The target is DNA-directed RNA polymerase subunit Rpo4 from Thermofilaceae.

Target sequence: MSSTLPRIINERNLTLAELREILEKEERVRELTNLERYTLEYARRFSKENDPQRARAKVEELIKTFDIPEDIAVQLVNLKPQDPGEIRLVFLPLSKVFSEEDYKRILEIVNSE

Starting minibinder: SAAEDAADIRILEEGIPRAMKARLRIELDPQGRRQRVLILRYSDGVQTFVRRIPYATPDDDDQ

In silico complex, binder last:
């Protein structure tokens, strides 16, 4: 039974920019399902950081600098917060405390070119 | 199916900004070939609805 199951080698959480890129590549070679088409529209409409490579780089820098979970870093990059209050909302599930300087650095990272 | 598609659309419209997550998974199939799979996860906080989308990214060599 389980000998036919695929083995997971690696996983990572995707930013919306990366998700958009994947679905756009698939659309070039096949017709998307209804769910995939709505997902692609969602990614196009709600991603605030649209370059997939820059989005990934920001996620990695946030994880390295602040030791936050990858899914939280992805939310920050997708949201592209403009003030510390927006960051606090994303951080609500965390038990970790961040300084005002941390919030300033996060804003600089997510808003950088 | 049309019914499954309609349910998926309703879940997405009700929760998408706050409840959809995507992961890229690299799997090894029984023949030892790498396959990239997009995992779309939708949650209403109680149930998780997952779709797996294998896709033909040519990462297993420059085939």
């Amino acid at each position: 039974m389980s000998s036919t199951l695929p083995r997971i080698i690696n996983e990572r959480n995707l930013t919306l920019a990366e998700l958009r890129e994947i679905l756009e590549k698939e659309e070039r070679v096949r017709e998307l399902t209804n769910l995939e088409r709505y997902t692609l529209e969602y990614a196009r409409r709600f991603s605030k950081e649209n370059d997939p490579q820059r989005a990934r780089a920001k996620v990695e820098e946030l994880i390295k600098t602040f030791d936050i979970p990858e899914d939280i870093a992805v939310q920050l990059v997708n949201l592209k917060p403009q003030d510390p209050g927006e960051i606090r909302l994303v951080f609500l599930p965390l038990s970790k405390v961040f300084s005002e300087e941390d919030y300033k650095r996060i804003l600089e990272i997510v808003n950088s070119e | 199916s049309a019914a499954e598609d309609a349910a998926d659309i309703r879940i997405l419209e009700e929760g998408i900004p706050r409840a959809m997550k995507a992961r890229l998974r690299i799997e090894l199939d029984p023949q030892g070939r790498r396959q990239r799979v997009l995992i779309l996860r939708y949650s209403d906080g109680v149930q998780t609805f997952v779709r797996r989308i294998p896709y033909a990214t040519p990462d297993d060599d420059d085939q």

All structures and binding outcomes described here are computed predictions, and none has been measured.

The first mutant, I16G, changes a binder loop isoleucine that has no lasting contact with the target. It ranks far better than the starting design and becomes the reference. The backbone of Gly16 hydrogen-bonds to target Tyr42, binder Pro17 meets target Phe46, and binder Leu12 reaches target Thr39 and Tyr42, although some contacts elsewhere lapse. Glycine allows backbone angles that isoleucine cannot easily adopt, which probably lets the loop settle against the target helix.

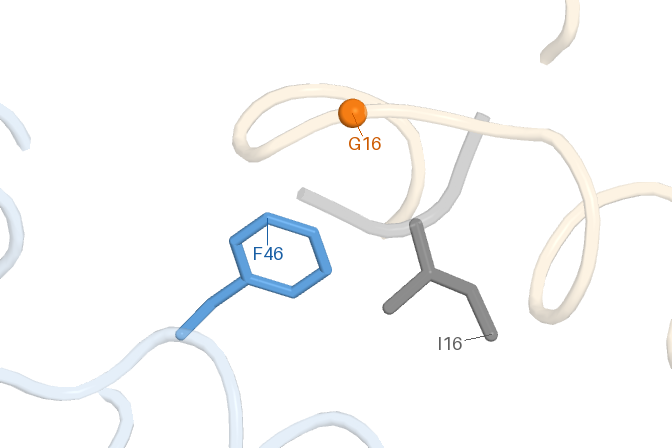
I16G near target Phe46, with the old binder laid onto the new pose, the old side chain gray, the new residue orange and the target blue. Each close-up shows one of several predicted models, with close polar atoms joined by dashes; only those that persist from model to model count as bonds in the text.

In K21N+E27M+L38E, the original lysine forms a salt bridge with target Asp71, the glutamate rests against target Pro6, and the leucine contacts target Leu19 and Ile22. The mutant comes out far behind in the prediction and cannot be placed reliably on the target. Burying a carboxylate among hydrophobic side chains is a likely cause, though the other changes may contribute.

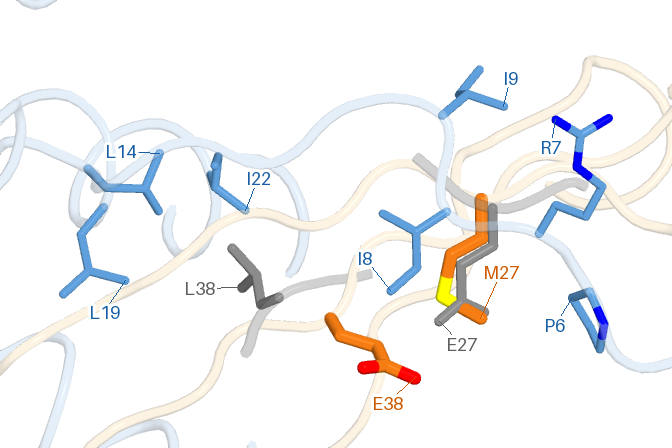
E27M and L38E, with target residues including Pro6, Leu19 and Ile22.

R25L+E27W+I53K alters the binder's strands, where Arg25 lies against target Ile8 and pairs with target Glu11, Glu27 touches target Pro6, and Ile53 meets target Glu36. It ranks far worse, and no dependable complex emerges. Losing the salt bridge may matter, but there are no new contacts to interpret.

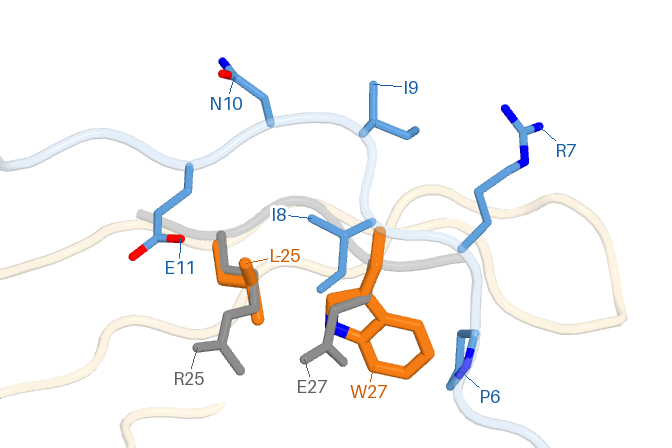
R25L and E27W beside the target segment from Pro6 to Glu11.

I9A+L28I+T57S spans a helix, a strand and a loop. Binder Ile9 touches target Leu35 and Tyr38, binder Leu28 contacts target Ile9 and pairs with the backbone of target Arg7, and binder Thr57 engages target Lys25 and Glu26. This mutant ranks worse. Ile28 keeps the leucine's contacts, but the alanine no longer reaches target Leu35 and the serine only grazes target Glu26. Thinner coverage of the target's helices is a plausible explanation.

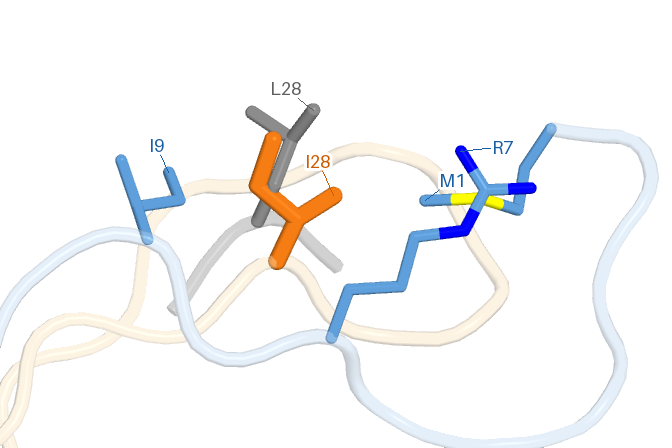
L28I with target Met1, Arg7 and Ile9.

L24F+I26V+L40P changes more strand residues. Binder Leu24 and Ile26 bond to the target backbone at Arg12, Ile9 and Asn10, with Leu24 also touching target Leu14, while binder Leu40 contacts target Leu19. The prediction puts the mutant far behind, without a trustworthy binding geometry. Proline lacks an amide hydrogen and may break the binder's second strand, although its effect is not isolated.

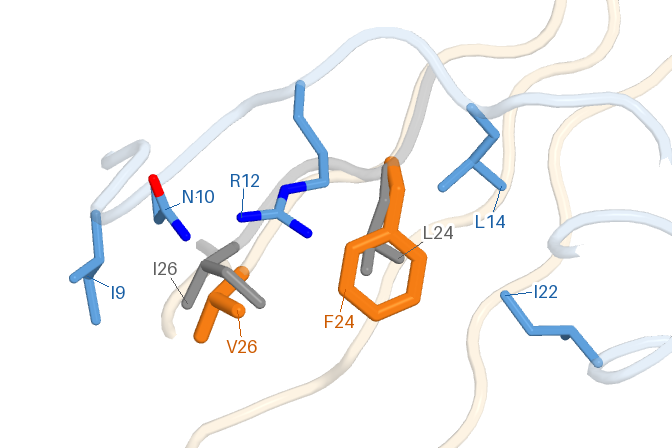
I26V and L24F with target Ile9, Asn10, Arg12, Leu14 and Ile22.

L28I alone replaces the leucine that contacts target Arg7 and Ile9. It ranks about level with the reference, which is retained. Both contacts survive the shift in side-chain branching, so the setback of I9A+L28I+T57S more likely comes from one or both of the other changes.

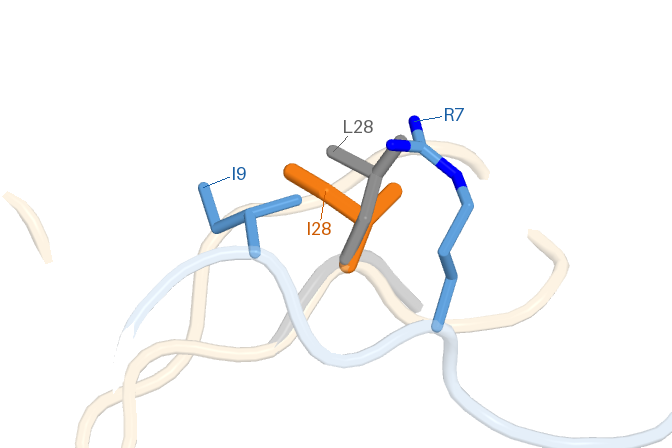
L28I beside target Arg7 and Ile9.

P30A removes a binder loop proline that leans on target Thr4. The ranking is essentially unchanged, and the proline stays. Alanine finds no consistent partner, suggesting that this contact near the target's N-terminus contributes little.

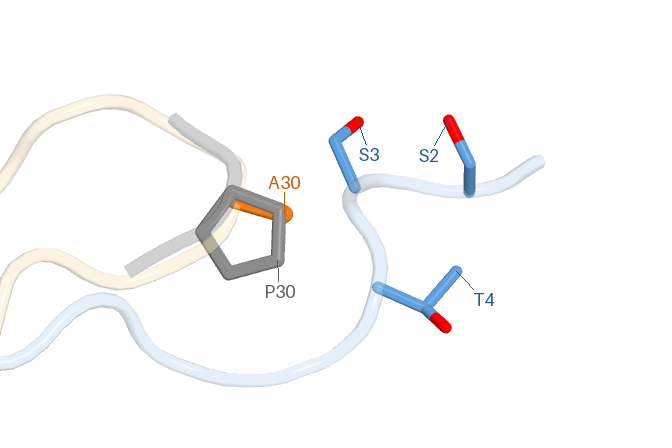
P30A near target Ser2, Ser3 and Thr4.

In A19W+K21Y+R52V, the original alanine sits against target Tyr42 and bonds to it through its backbone, the lysine pairs with target Asp71, and the arginine brushes target Pro6. The mutant ranks far worse. Although the new tyrosine hydrogen-bonds to target Gln75, the tryptophan hardly engages target Tyr42, and binder Ile9 and Leu12 lose contacts with that helix. A bulky ring may not fit where the loop approaches so closely.

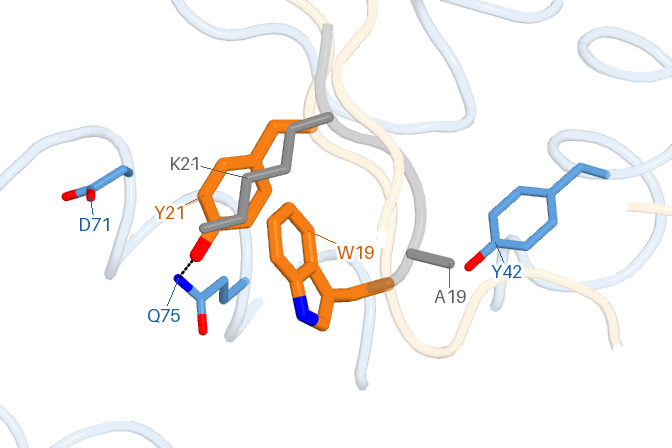
K21Y and A19W with target Tyr42, Asp71 and Gln75.

D5I+A19K+L28F replaces the same alanine beside target Tyr42, an aspartate touching target Leu35, and the leucine next to target Ile9. It comes out far behind in the prediction. The phenylalanine preserves the strand pairing and adds target Pro6, but the isoleucine has no stable partner and the lysine loses the backbone bond to target Tyr42. Both mutants that enlarge binder Ala19 loosen this contact, hinting that the position needs a small residue.

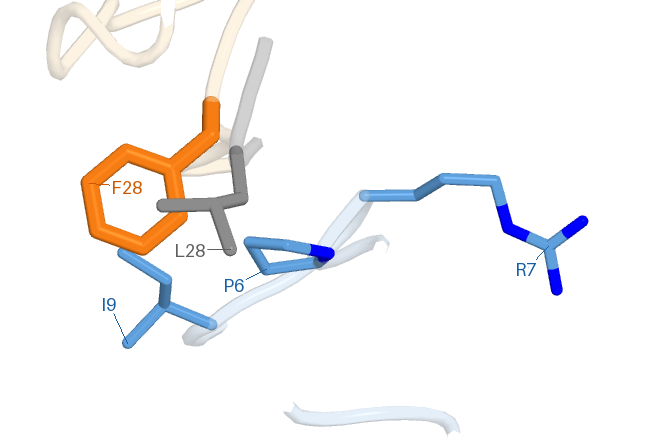
L28F with target Pro6, Arg7 and Ile9.

E13R+R51P+R52E changes binder residues that touch target Tyr38, Leu35 and, faintly, Pro6, respectively. It ranks far worse. The binder shifts, its helix losing contacts with target Leu35 and Tyr38, while the proline lands by target Ile22 and Glu26. The new glutamate bonds to target Glu26 through its backbone but brings like charges together. A distorted third strand and charge repulsion could both contribute.

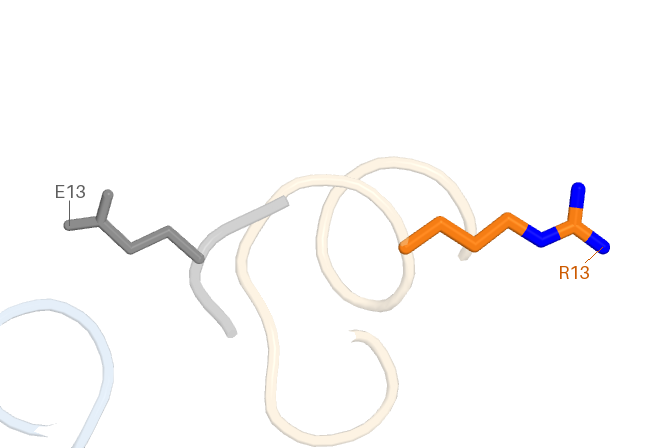
E13R, with the old binder laid onto the new pose and no target residue near enough to draw.

In R18F+E27D+Y42Q, binder Arg18 initially skims target Tyr42 and Gln75, and binder Glu27 meets target Pro6. The binder's own Tyr42 lies against target Leu35 and hydrogen-bonds to target Thr39. The mutant comes out behind. Phenylalanine gains contact with target Gln75 and Val90, but glutamine loses the hydrogen bond, aspartate makes only glancing contacts, and the salt bridges to target Asp71 and Glu11 disappear. The added packing apparently cannot offset these scattered losses.

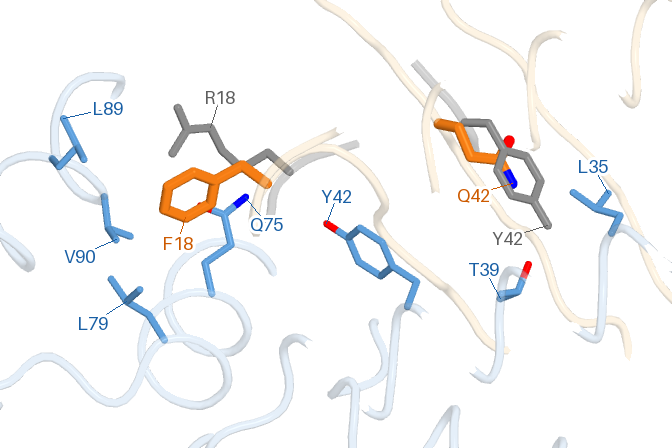
R18F and Y42Q with target residues including Leu35, Thr39, Gln75 and Val90.

E13M+G16W+K21N replaces the glutamate against target Tyr38, the glycine bonded to target Tyr42 and the lysine paired with target Asp71. The result ranks far worse. Methionine reaches target Tyr42, but tryptophan loses the backbone bond, asparagine has no regular partner, and binder Ile9 and Leu12 leave target Tyr38. This fits a need for glycine in the loop, without separating it from the other changes.

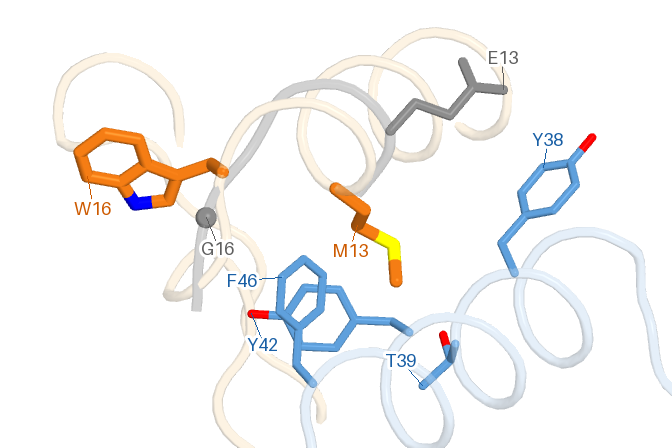
E13M and G16W with target Tyr38, Thr39, Tyr42 and Phe46.

In M20L+K21R+Y55L, the outgoing methionine contacts target Leu19, Thr39 and Tyr42, the lysine pairs with target Asp71, and the tyrosine covers target Ile22 and Glu26. This mutant comes out ahead in the prediction and becomes the reference. The leucines keep their predecessors' partners except target Thr39, while the arginine loses the salt bridge. Binder Leu38 regains target Leu23, and binder Ala56 and Thr57 engage target Glu26 more fully. Compact hydrophobic side chains may let their neighbors sit closer.

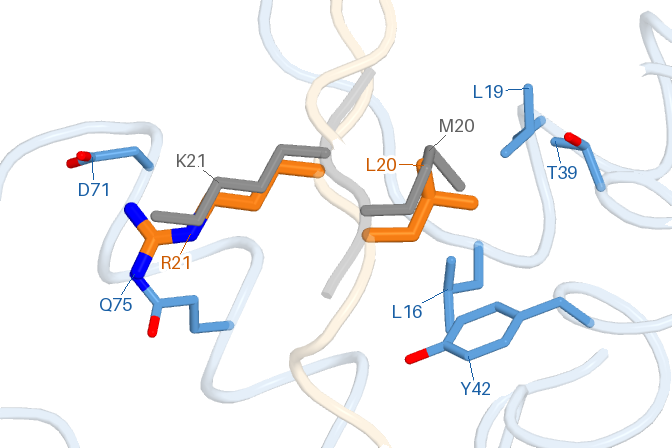
M20L and K21R with target residues including Leu19, Tyr42, Asp71 and Gln75.

R21K reverses one of those changes, replacing an arginine in loose contact with target Asp71 and Gln75. It comes out about even, and the reference keeps arginine. Lysine restores the salt bridge to target Asp71 without evident benefit, perhaps because water competes for these charges. The preceding gain therefore probably belongs to M20L, Y55L or both.

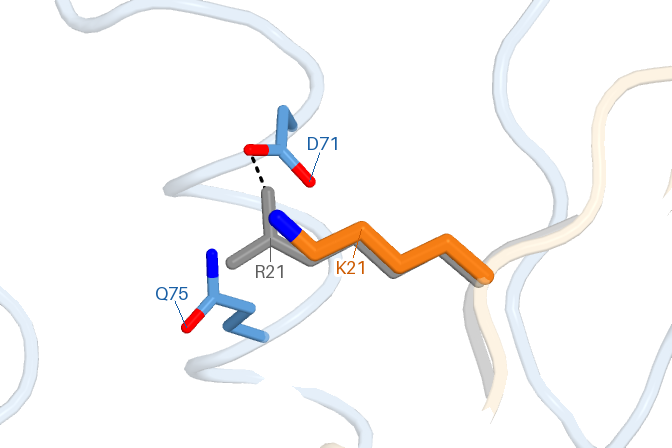
R21K beside target Asp71 and Gln75.

L12I+A22E+R25Y affects both helix and strand. Binder Leu12 contacts target Tyr38, Thr39, Tyr42 and Arg45, binder Ala22 tucks against target Leu14 and Leu19, and binder Arg25 pairs with target Glu11. The mutant ranks far worse. Its strand slips out of register: binder Arg23 replaces position 22 as the backbone partner of target Leu14, and the new tyrosine pairs with target Arg12. A glutamate avoiding the alanine's tight hydrophobic site could explain the slip.

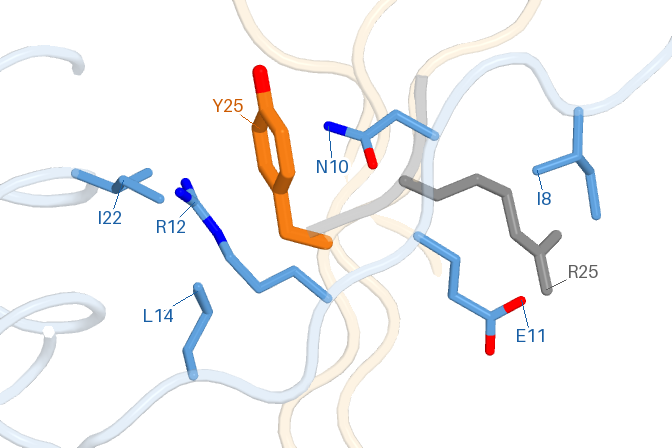
R25Y with target residues including Glu11, Arg12, Leu14 and Ile22.

G16P+R21Q+I26T replaces the glycine bonded to target Tyr42, the arginine near target Asp71 and Gln75, and the isoleucine lying along target Ile9 and Asn10. The prediction places it behind the reference. Proline loses steady contact, glutamine only brushes target Gln75, and threonine keeps the backbone pairing but no longer rests against target Asn10. A stiffer loop and a more polar strand residue are both plausible costs.

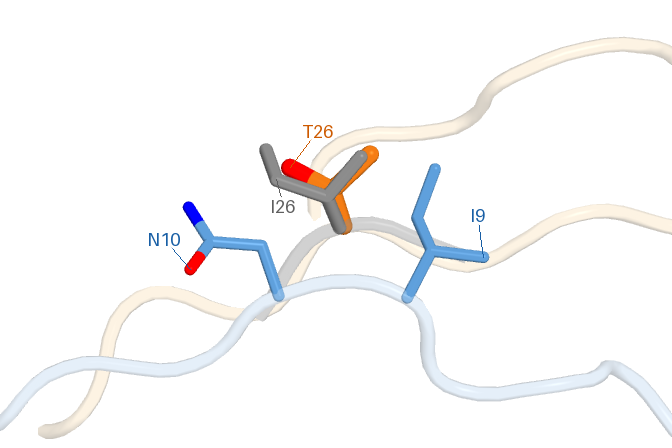
I26T with target Ile9 and Asn10.

In D8I+L24Y+L28Q, the original aspartate touches target Leu35, while the leucines contact target Leu14 and Ile9 and bond to the target backbone at Arg12 and Arg7. The mutant ranks better and is carried forward as the reference. All these contacts persist and the tyrosine also lies against target Arg12, although binder Asp5, Ile9 and Leu12 shed some contacts. Isoleucine should suit the nonpolar target Leu35 better than a carboxylate does, but this mutant cannot assign the credit.

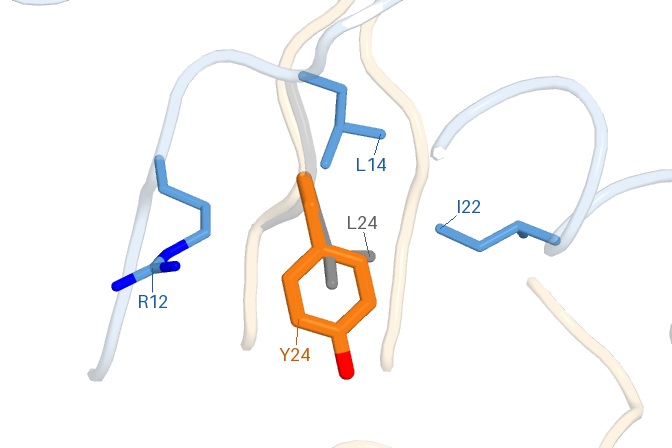
L24Y with target Arg12, Leu14 and Ile22.

E13A+Y24L+T57S trims the glutamate on target Tyr38, the tyrosine on target Arg12 and Leu14, and the threonine on target Lys25, Glu26 and Val29. It ranks about the same and is not retained. These positions lose side-chain contact with target Tyr38, Arg12 and Val29, but the strand pairing and hydrogen bonds to target Glu26 remain, which apparently suffices. Tolerance of serine here points toward I9A as the liability in I9A+L28I+T57S, though the backgrounds differ.

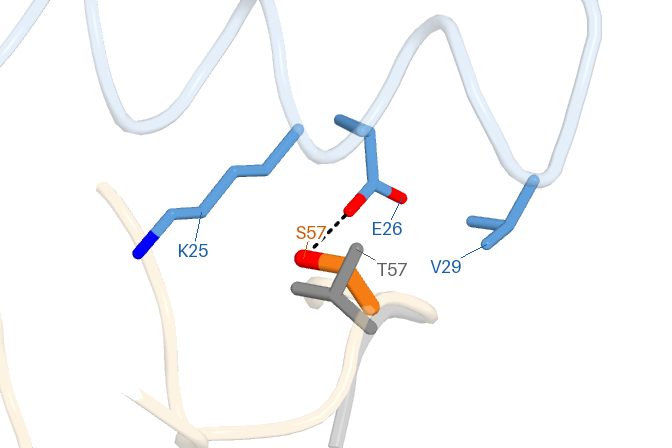
T57S beside target Lys25, Glu26 and Val29.

Y24L alone removes the ring lying against target Arg12 and Leu14. The mutant comes out roughly level, leaving the reference in place. Leucine keeps the backbone pairing and the contact with target Leu14, so the ring seems dispensable. The gain from D8I+L24Y+L28Q probably arises from D8I, L28Q or their combination.

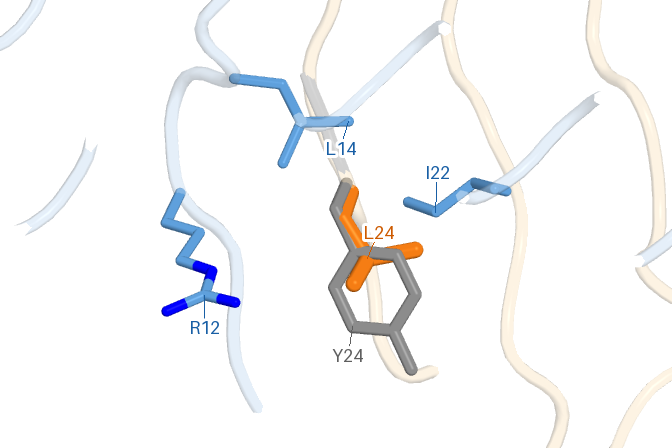
Y24L with target Arg12, Leu14 and Ile22.

The best design overall is D8I+I16G+M20L+K21R+L24Y+L28Q+Y55L, which ranks far better than the start and has a confidently predicted interface.

Final sequence: SAAEDAAIIRILEEGGPRALRARYRIEQDPQGRRQRVLILRYSDGVQTFVRRIPLATPDDDDQ

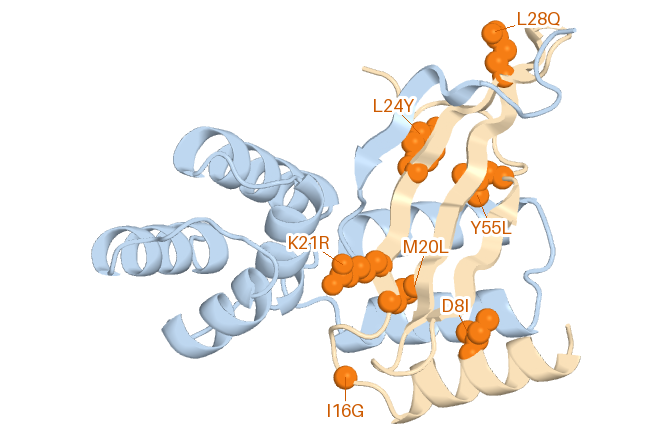
The whole final complex, with the target pale blue, the binder pale orange and the side chains that differ from the start as orange spheres.

The predictions favor a binder whose residues 22 to 28 pair, backbone to backbone, with the target segment from Arg7 to Leu14. The best-ranked designs keep a small Ala22, a hydrophobic Ile26, and arginines at 23 and 25 facing target Glu11. Binder position 24 accepts leucine or tyrosine, position 21 accepts lysine or arginine, and position 28 keeps its backbone bond with varied side chains.

Against the target's helices, the clearest preference is for glycine at binder position 16, probably with a small residue at 19, so that the loop backbone can bond to target Tyr42. The favored designs also place aliphatic side chains at 8, 9 and 12 over target Leu35, Tyr38 and Tyr42, and leucines at 20, 38, 40 and 55 around target Leu19, Ile22 and Leu23. Binder Tyr42 and a hydroxyl-bearing residue at 57 add hydrogen bonds to target Thr39 and Glu26, respectively. On evidence drawn mostly from combined changes, the predictions disfavor bulk or rigidity at binder position 16, large residues at 19, negative charge at 22 or 38, and proline within the strands.